The target is a UspA domain-containing protein from Desulfococcaceae, possibly a single domain of it. The site spans a run of β-strands and their flanking helices and loops, with hydrophobic patches bordered by lysines and an arginine.

Target sequence: MKKSILVALKDSESFNVVMAYVEALPLRFEALSITLCHVFRQPTASEALMGEDFIQKDFNRIRDMLQRAKERLVEAGFGEDQVVTELETTPYTTIAEGIISRFEKEKFDMVIIGRRKKSKSEEFVLGDVSVKLVRDLEKTAVLVIKSDAL

Starting minibinder, 92 residues: DDDDDDDDKNYKIEPIVDKENGNTVFLALAYEGDNIIMQIKIAAPKLSEKSIGKLIEKAKDLLKEFQEDKMPVFELVEKLKELVEEEVEEDQ

In silico complex, binder last:
Amino acid sequence: MKKSILVALKDSESFNVVMAYVEALPLRFEALSITLCHVFRQPTASEALMGEDFIQKDFNRIRDMLQRAKERLVEAGFGEDQVVTELETTPYTTIAEGIISRFEKEKFDMVIIGRRKKSKSEEFVLGDVSVKLVRDLEKTAVLVIKSDAL
Amino acid sequence: DDDDDDDDKNYKIEPIVDKENGNTVFLALAYEGDNIIMQIKIAAPKLSEKSIGKLIEKAKDLLKEFQEDKMPVFELVEKLKELVEEEVEEDQ
């Protein structure tokens, strides 16, 4: 049976750690599909004031990041048709809202997200992205990969 | 303190069943010292204490295999999802 994985990436410290785990996924199964995406956050007031050119450059930067991530997976041995990049420009208040919205269009067997390591008090909080995803998304495993905060 | 600085062997991974507000969540938690480095979370409908015990014991064996044989994370996730489903079905 085909297995589908959603990977939510961002241009942050967690990018390389998340990619290392994705690269370790089983390579030889035609039944494996990987969707690489990014959830845009609402722009700040100063970002909005910088105008359309600033916002478009941000979209272009993220599109390029997703394409590089796909190229990296193909170099690691995934087929080009196994890996899809998706760039939705709709901004969301939270990463969880963006991922849940994406599930309305397509179901996934697993979601992979990266989080930076924080104090112990922040590691387990009701309302955390992964808890919301587990509650709202049936038959989906949520893999959370932590990276050091620089 | 031990002079051997062996990163491959310094993390631990263990199964936990967490019950929050009537929800049951299975976790496989990987950590180094006090720092959590990975979590695998799977929704698990409410289970009896006996079924939770069985799930934890089976998951411990699987996690040991993962840590020793270094199976891919995806394979671990699939096998953990199967273990949770089996215990849910037996508890029904």
């Amino acid at each position: 049976m085909k297995k589908s994985i959603l990977v939510a990436l961002k241009d942050s410290e967690s990018f390389n750690v998340v990619m290392a785990y994705v690269e370790a996924l089983p390579l030889r199964f035609e039944a494996l599909s990987i969707t690489l995406c990014h959830v845009f956050r609402q722009p700040t007031a100063s970002e909005a004031l910088m105008g359309e050119d600033f916002i478009q450059k941000d979209f272009n930067r993220i599109r390029d990041m997703l394409q590089r991530a796909k190229e990296r997976l193909v170099e690691a041995g995934f087929g080009e048709d196994q890996v899809v990049t998706e760039l939705e420009t709709t901004p969301y208040t939270t990463i969880a809202e963006g991922i849940i919205s994406r599930f309305e269009k397509e179901k996934f067997d697993m979601v992979i997200i990266g989080r930076r390591k924080k104090s112990k008090s922040e590691e387990f909080v009701l309302g955390d992205v992964s808890v919301k995803l587990v509650r709202d998304l049936e038959k989906t495993a949520v893999l959370v990969i932590k990276s050091d905060a620089l | 303190d031990d002079d051997d600085d062996d990163d491959d062997k310094n993390y631990k991974i263990e199964p936990i069943v967490d019950k929050e507000n009537g929800n049951t969540v299975f976790l496989a938690l990987a950590y180094e010292g006090d720092n959590i480095i990975m979590q695998i979370k799977i929704a698990a409908p409410k289970l009896s204490e006996k079924s939770i015990g069985k799930l934890i014991e089976k998951a411990k064996d699987l996690l040991k295999e993962f840590q020793e044989d270094k199976m891919p994370v995806f394979e671990l996730v699939e096998k953990l999802k199967e273990l949770v489903e089996e215990e849910v079905e037996e508890d029904q």

In the starting model, the binder's fourth strand paired backbone to backbone with target V142, V144 and K146, while its third helix lay alongside. All structures and binding changes here were computed by prediction, and none was measured. Each step mutated the template, meaning the best design so far.

## Step 1: D18N, I36V, I40A

On strand 4, binder I36 touched target E123 and I40 touched target L143; D18, on strand 2, had no steady partner. The short version for these mutations: likely far worse binding. No reliable complex emerged, though trimming both isoleucines may have removed useful packing.

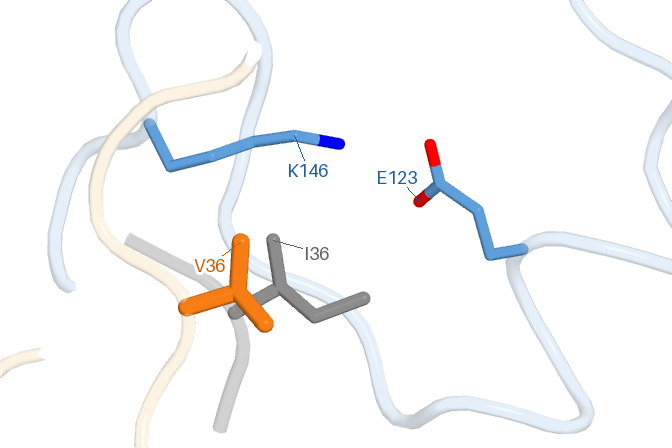
Binder I36V near target E123 and K146, with the old side chain gray, the new one orange and target residues blue. Only one of the repeated predictions is pictured each time, with dashes for its possible hydrogen bonds; some don't hold up in repeat predictions, and the text doesn't count them.

## Step 2: I40N, F74L, K81E

Binder I40 met target L143. On helix 3, F74 nestled among target K3, I5, L25, P26, L32 and M110, while K81 touched target A141 and hydrogen-bonded to the backbone of D109 and K139. With these mutations, the binder was predicted to hold the target far less firmly. It could not be placed confidently. Leucine may underfill the pocket, and glutamate cannot donate lysine's hydrogen bonds.

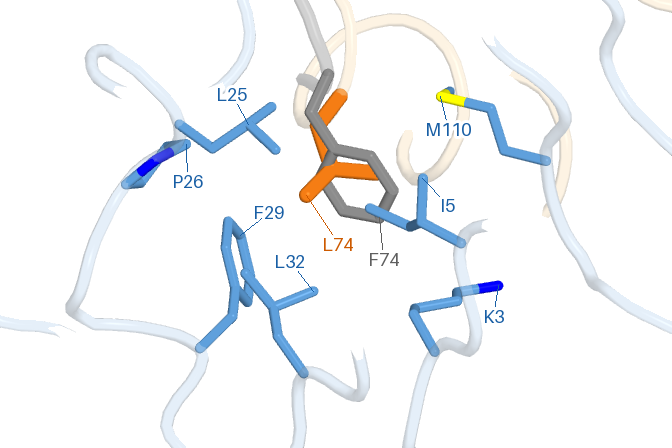
Binder F74L among target residues including I5, L25, P26 and M110.

## Step 3: Q39N, F74Y, V77I

Binder Q39 paired with target V144, F74 filled its pocket, and V77 leaned on target M110. Following these mutations, the target was expected to be bound worse than by the template. The pose was uncertain; perhaps an extra hydroxyl and methyl crowded the helix's contact face.

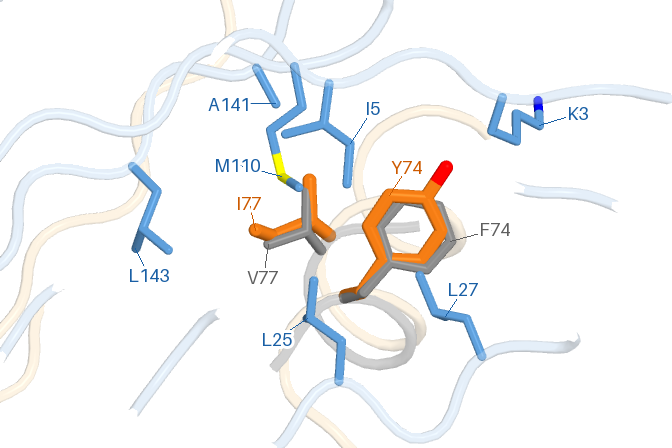
Binder F74Y and V77I near target I5, L25, M110 and L143.

## Step 4: I37V, P72Q, K81E

Binder I37 touched target K117 and paired with K146, loop residue P72 grazed target A24 and P26, and K81 bonded to the target's backbone. When these mutations were introduced, predicted binding became much looser. No dependable pose resulted. K81E, shared with step 2, is a suspect because it puts negative charge near target D109.

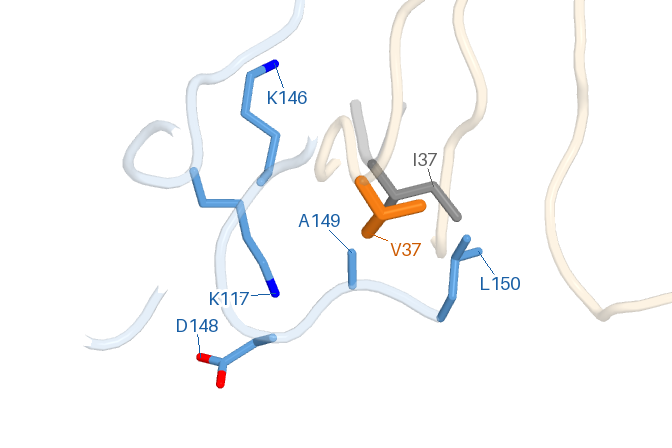
Binder I37V near target K117 and K146.

## Step 5: N21Y, I36K, I40N

Binder loop residue N21 brushed target R135, while I36 and I40 rested against target E123 and L143. The modelled interaction with this variant suffered greatly. Its contacts were unresolved, but a polar asparagine plausibly sits poorly against target L143.

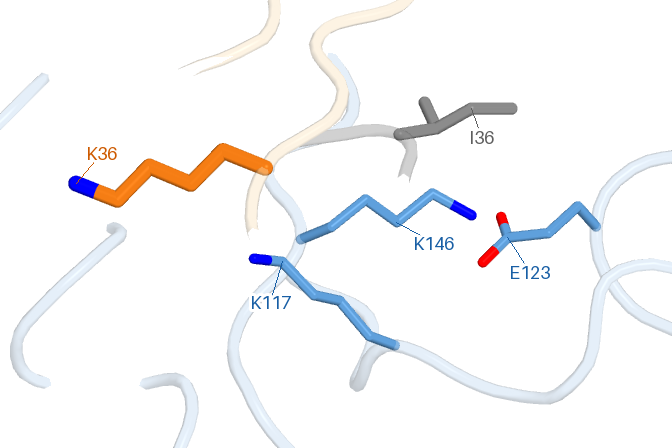
Binder I36K, laid onto the template's pose, near target K117, E123 and K146.

## Step 6: Q39E, K41L, A43N

Along binder strand 4, Q39 lay against target V144, K41 hydrogen-bonded to target S130, and A43 scarcely reached target V134. The short version: likely better binding, and this variant became the template.

The strand pairing survived. E39 added a salt bridge to target K146, L41 contacted target S130, V134 and V142, and N43 hydrogen-bonded to target V134's backbone. Binder D18 also gained a salt bridge to target R135. Matching charges and added hydrophobic contact probably helped, though no mutation was isolated.

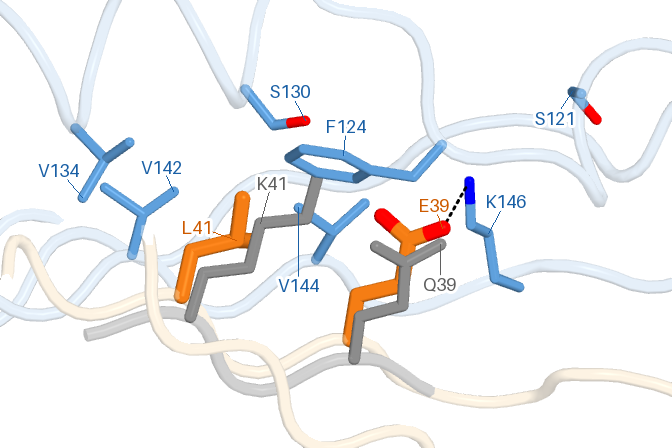
Binder K41L and Q39E near target S130, V134, V142, V144 and K146.

## Step 7: V25I, E39S, K81I

Binder V25, on strand 3, touched target V134, E39 bridged to target K146, and K81 bonded to target D109's backbone. With these mutations, the binder held the target much less firmly in the prediction. I25 kept its contact, but S39 retained only backbone pairing and I81 made only glancing contacts. Losing the salt bridge and hydrogen bond is the likely cause.

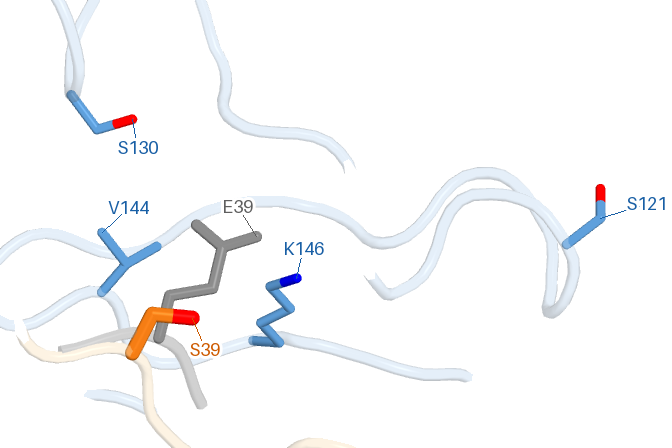
Binder E39S near target V144 and K146.

## Step 8: V25T, L27R, K81Q

Binder V25 and L27 rested on target V134 and F124 respectively, and K81 engaged target D109 and A141. Following these mutations, the target was predicted to be bound about as well as by the template, which was kept.

T25 and Q81 preserved those contacts, suggesting that position 81 needs a hydrogen-bond donor more than a charge. R27 bonded instead to target E123's backbone, and binder K12 gained a salt bridge to that residue, perhaps offsetting lost packing.

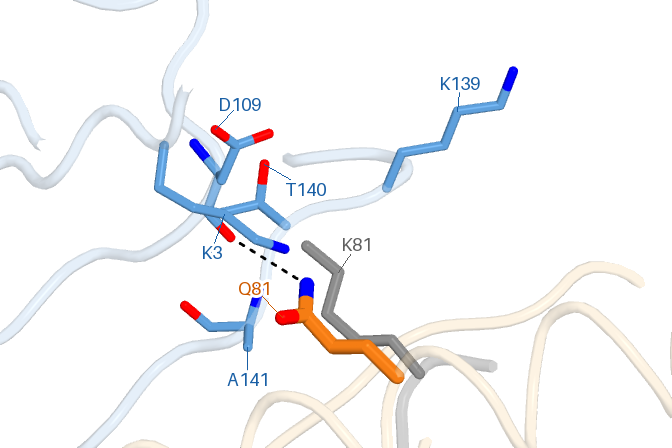
Binder K81Q near target D109, K139 and A141.

## Step 9: I37Y, E39Y, L41E

Binder I37, E39 and L41 paired with target K146, V144 and V142 respectively. Introducing these mutations gave far looser computed binding. No trustworthy pose emerged, but tyrosine cannot keep the salt bridge at 39, and glutamate at 41 would bring charge against the target's valines.

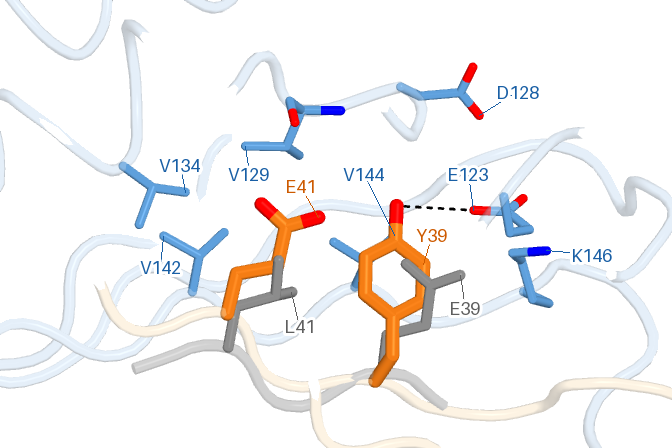
Binder E39Y and L41E near target V134, V142, V144 and K146.

## Step 10: E39F, F74K, E78L

Binder E39 and E78 formed salt bridges with target K146 and K3 respectively, and F74 occupied the hydrophobic pocket. The predicted interaction suffered badly. The binder's placement was unclear; removing both acids while putting lysine into a greasy pocket offers a plausible explanation.

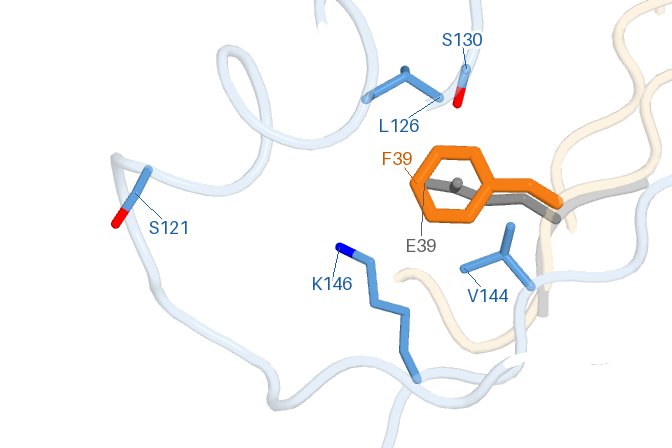
Binder E39F near target L126, V144 and K146.

## Step 11: K46P, K58R, P72N

Binder K46 and P72, in loops, and K58, in helix 2, had no steady contact with the target. In short, binding was likely better, and this became the template.

N72 now touched target P26, while P46 and R58 stayed off the interface. Elsewhere, binder K12 and L29 engaged target E123 and E20 settled against target R135, although L41 lost its packing with target V142. Proline might stiffen its loop, but the contacts do not single out a cause.

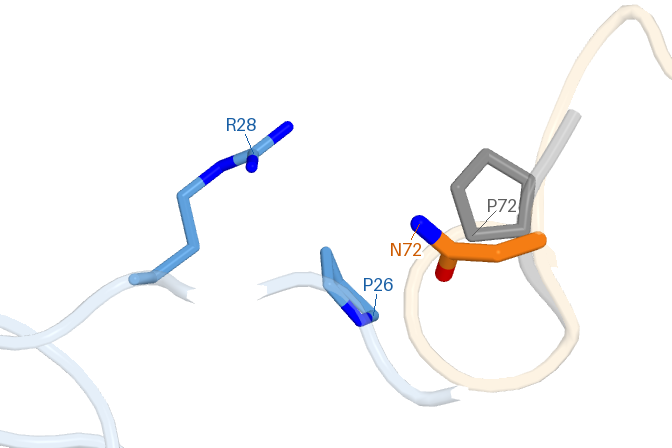
Binder P72N near target P26 and R28.

## Step 12: V25I, M38F, E75P

Binder V25 touched target L126 and V134, M38 lay against target Y21, L143 and I145, and E75, on helix 3, had no steady partner. With these mutations, the binder was expected to hold the target more firmly, and all were carried forward.

F38 kept methionine's partners, I25 touched target V134, and P75 made no steady contact. Several contacts with target E123 disappeared, while binder I36 reached target K146. A rigid aromatic ring at 38 may fill that hydrophobic patch better, though it was not tested alone.

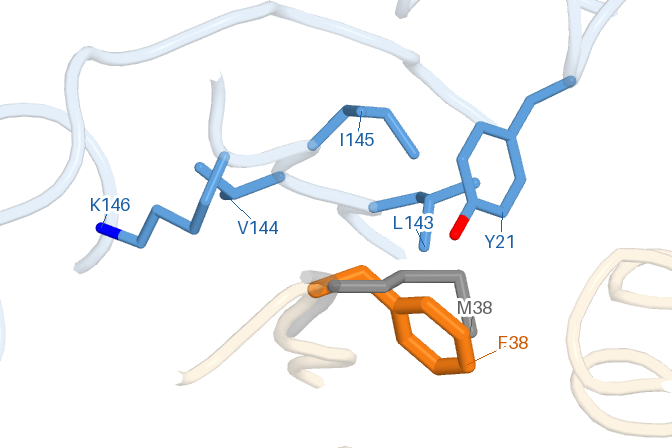
Binder M38F near target Y21, L143 and I145.

## Step 13: F38M, E39L, F74S

Binder F38 and F74 covered their hydrophobic patches, and E39 touched target F124 and V144 while bridging to K146. Following these mutations, the target was predicted to be bound far worse than by the template. The complex could not be modelled reliably. Methionine had served at 38 before, so the lost acid at 39 and ring at 74 are likelier causes.

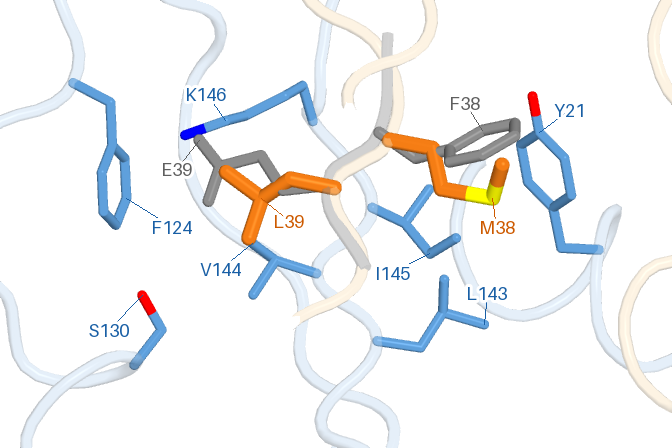
Binder E39L and F38M near target Y21, L143, V144 and K146.

## Step 14: E39Q, I40V, F74E

Binder E39 bridged to target K146, I40 now only skimmed target V142 and L143, and F74 sat in its pocket. Once these mutations were introduced, modelled binding was much looser. Q39 traded the salt bridge for a hydrogen bond, and V40 remained marginal. E74 still touched target L25 and M110 and made a backbone hydrogen bond to Y21, but lost K3, I5 and P26. Charge in this pocket was probably costly.

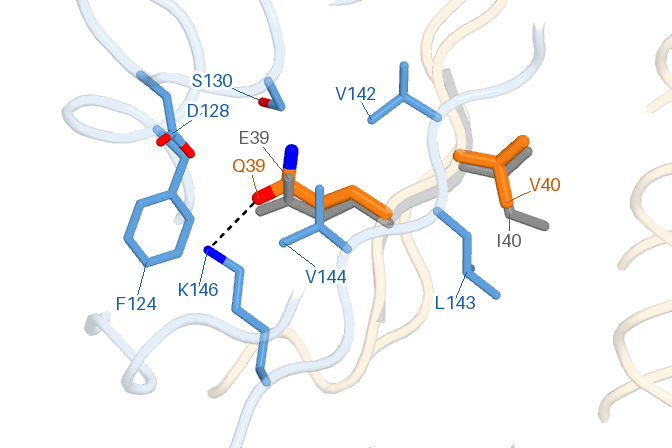
Binder E39Q and I40V near target V142, L143, V144 and K146.

## Step 15: L29Y, E39R, L41F

Binder L29, on strand 3, touched target F124, E39 bridged to target K146, and L41 met target L126, S130 and V134. The computed interaction suffered severely. Y29 lost steady contact, and R39 bridged to target E123 but brought positive charge close to K146. F41 exchanged target L126 for V144, and binder L27 lost target F124. Repulsion and disturbed packing probably both contributed.

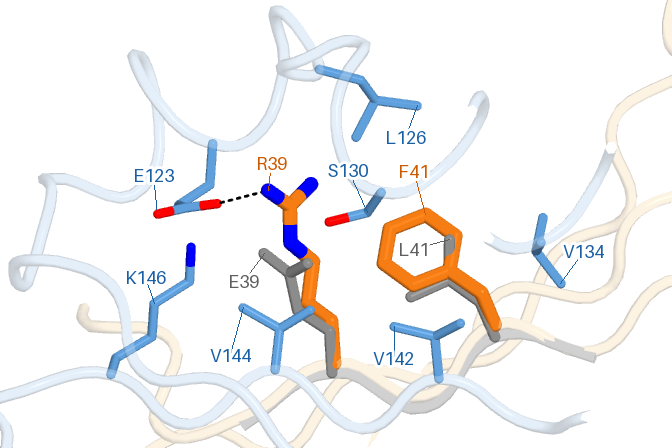
Binder L41F and E39R near target E123, V134, V144 and K146.

## The resulting design

The best design came from step 12 and carried V25I, M38F, Q39E, K41L, A43N, K46P, K58R, P72N and E75P. It was predicted to bind far better than the start, with a confidently modelled interface.

Final sequence: DDDDDDDDKNYKIEPIVDKENGNTIFLALAYEGDNIIFEILINAPPLSEKSIGKLIERAKDLLKEFQEDKMNVFPLVEKLKELVEEEVEEDQ

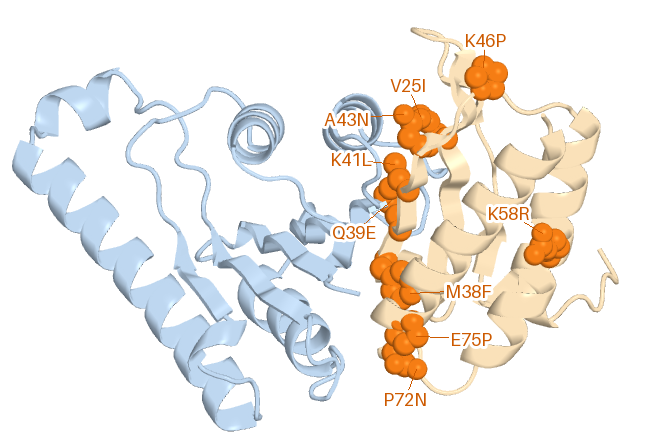
The whole final complex, with the target pale blue, the binder pale orange and side chains that differ from the start as orange spheres.

The predictions favor a binder strand whose positions 37, 39 and 41 pair with target K146, V144 and V142. On it, they favor a large hydrophobic residue at 38, glutamate at 39 facing target K146, and leucine at 41 against target V134. On the binder's helix, they favor phenylalanine at 74 and a hydrogen-bond donor, lysine or glutamine, at 81. Binder acids at 18, 20 and 78 complemented target R135 and K3, while hydrophobic residues at 25, 27 and 29 covered target F124, L126 and V134.

Because mutations always came in groups, these preferences are inferences. The predictions argue against replacing binder F74, shrinking I40, removing or reversing the charge at 39, putting charge or extra bulk at 41, and placing an acidic or purely hydrophobic side chain at 81.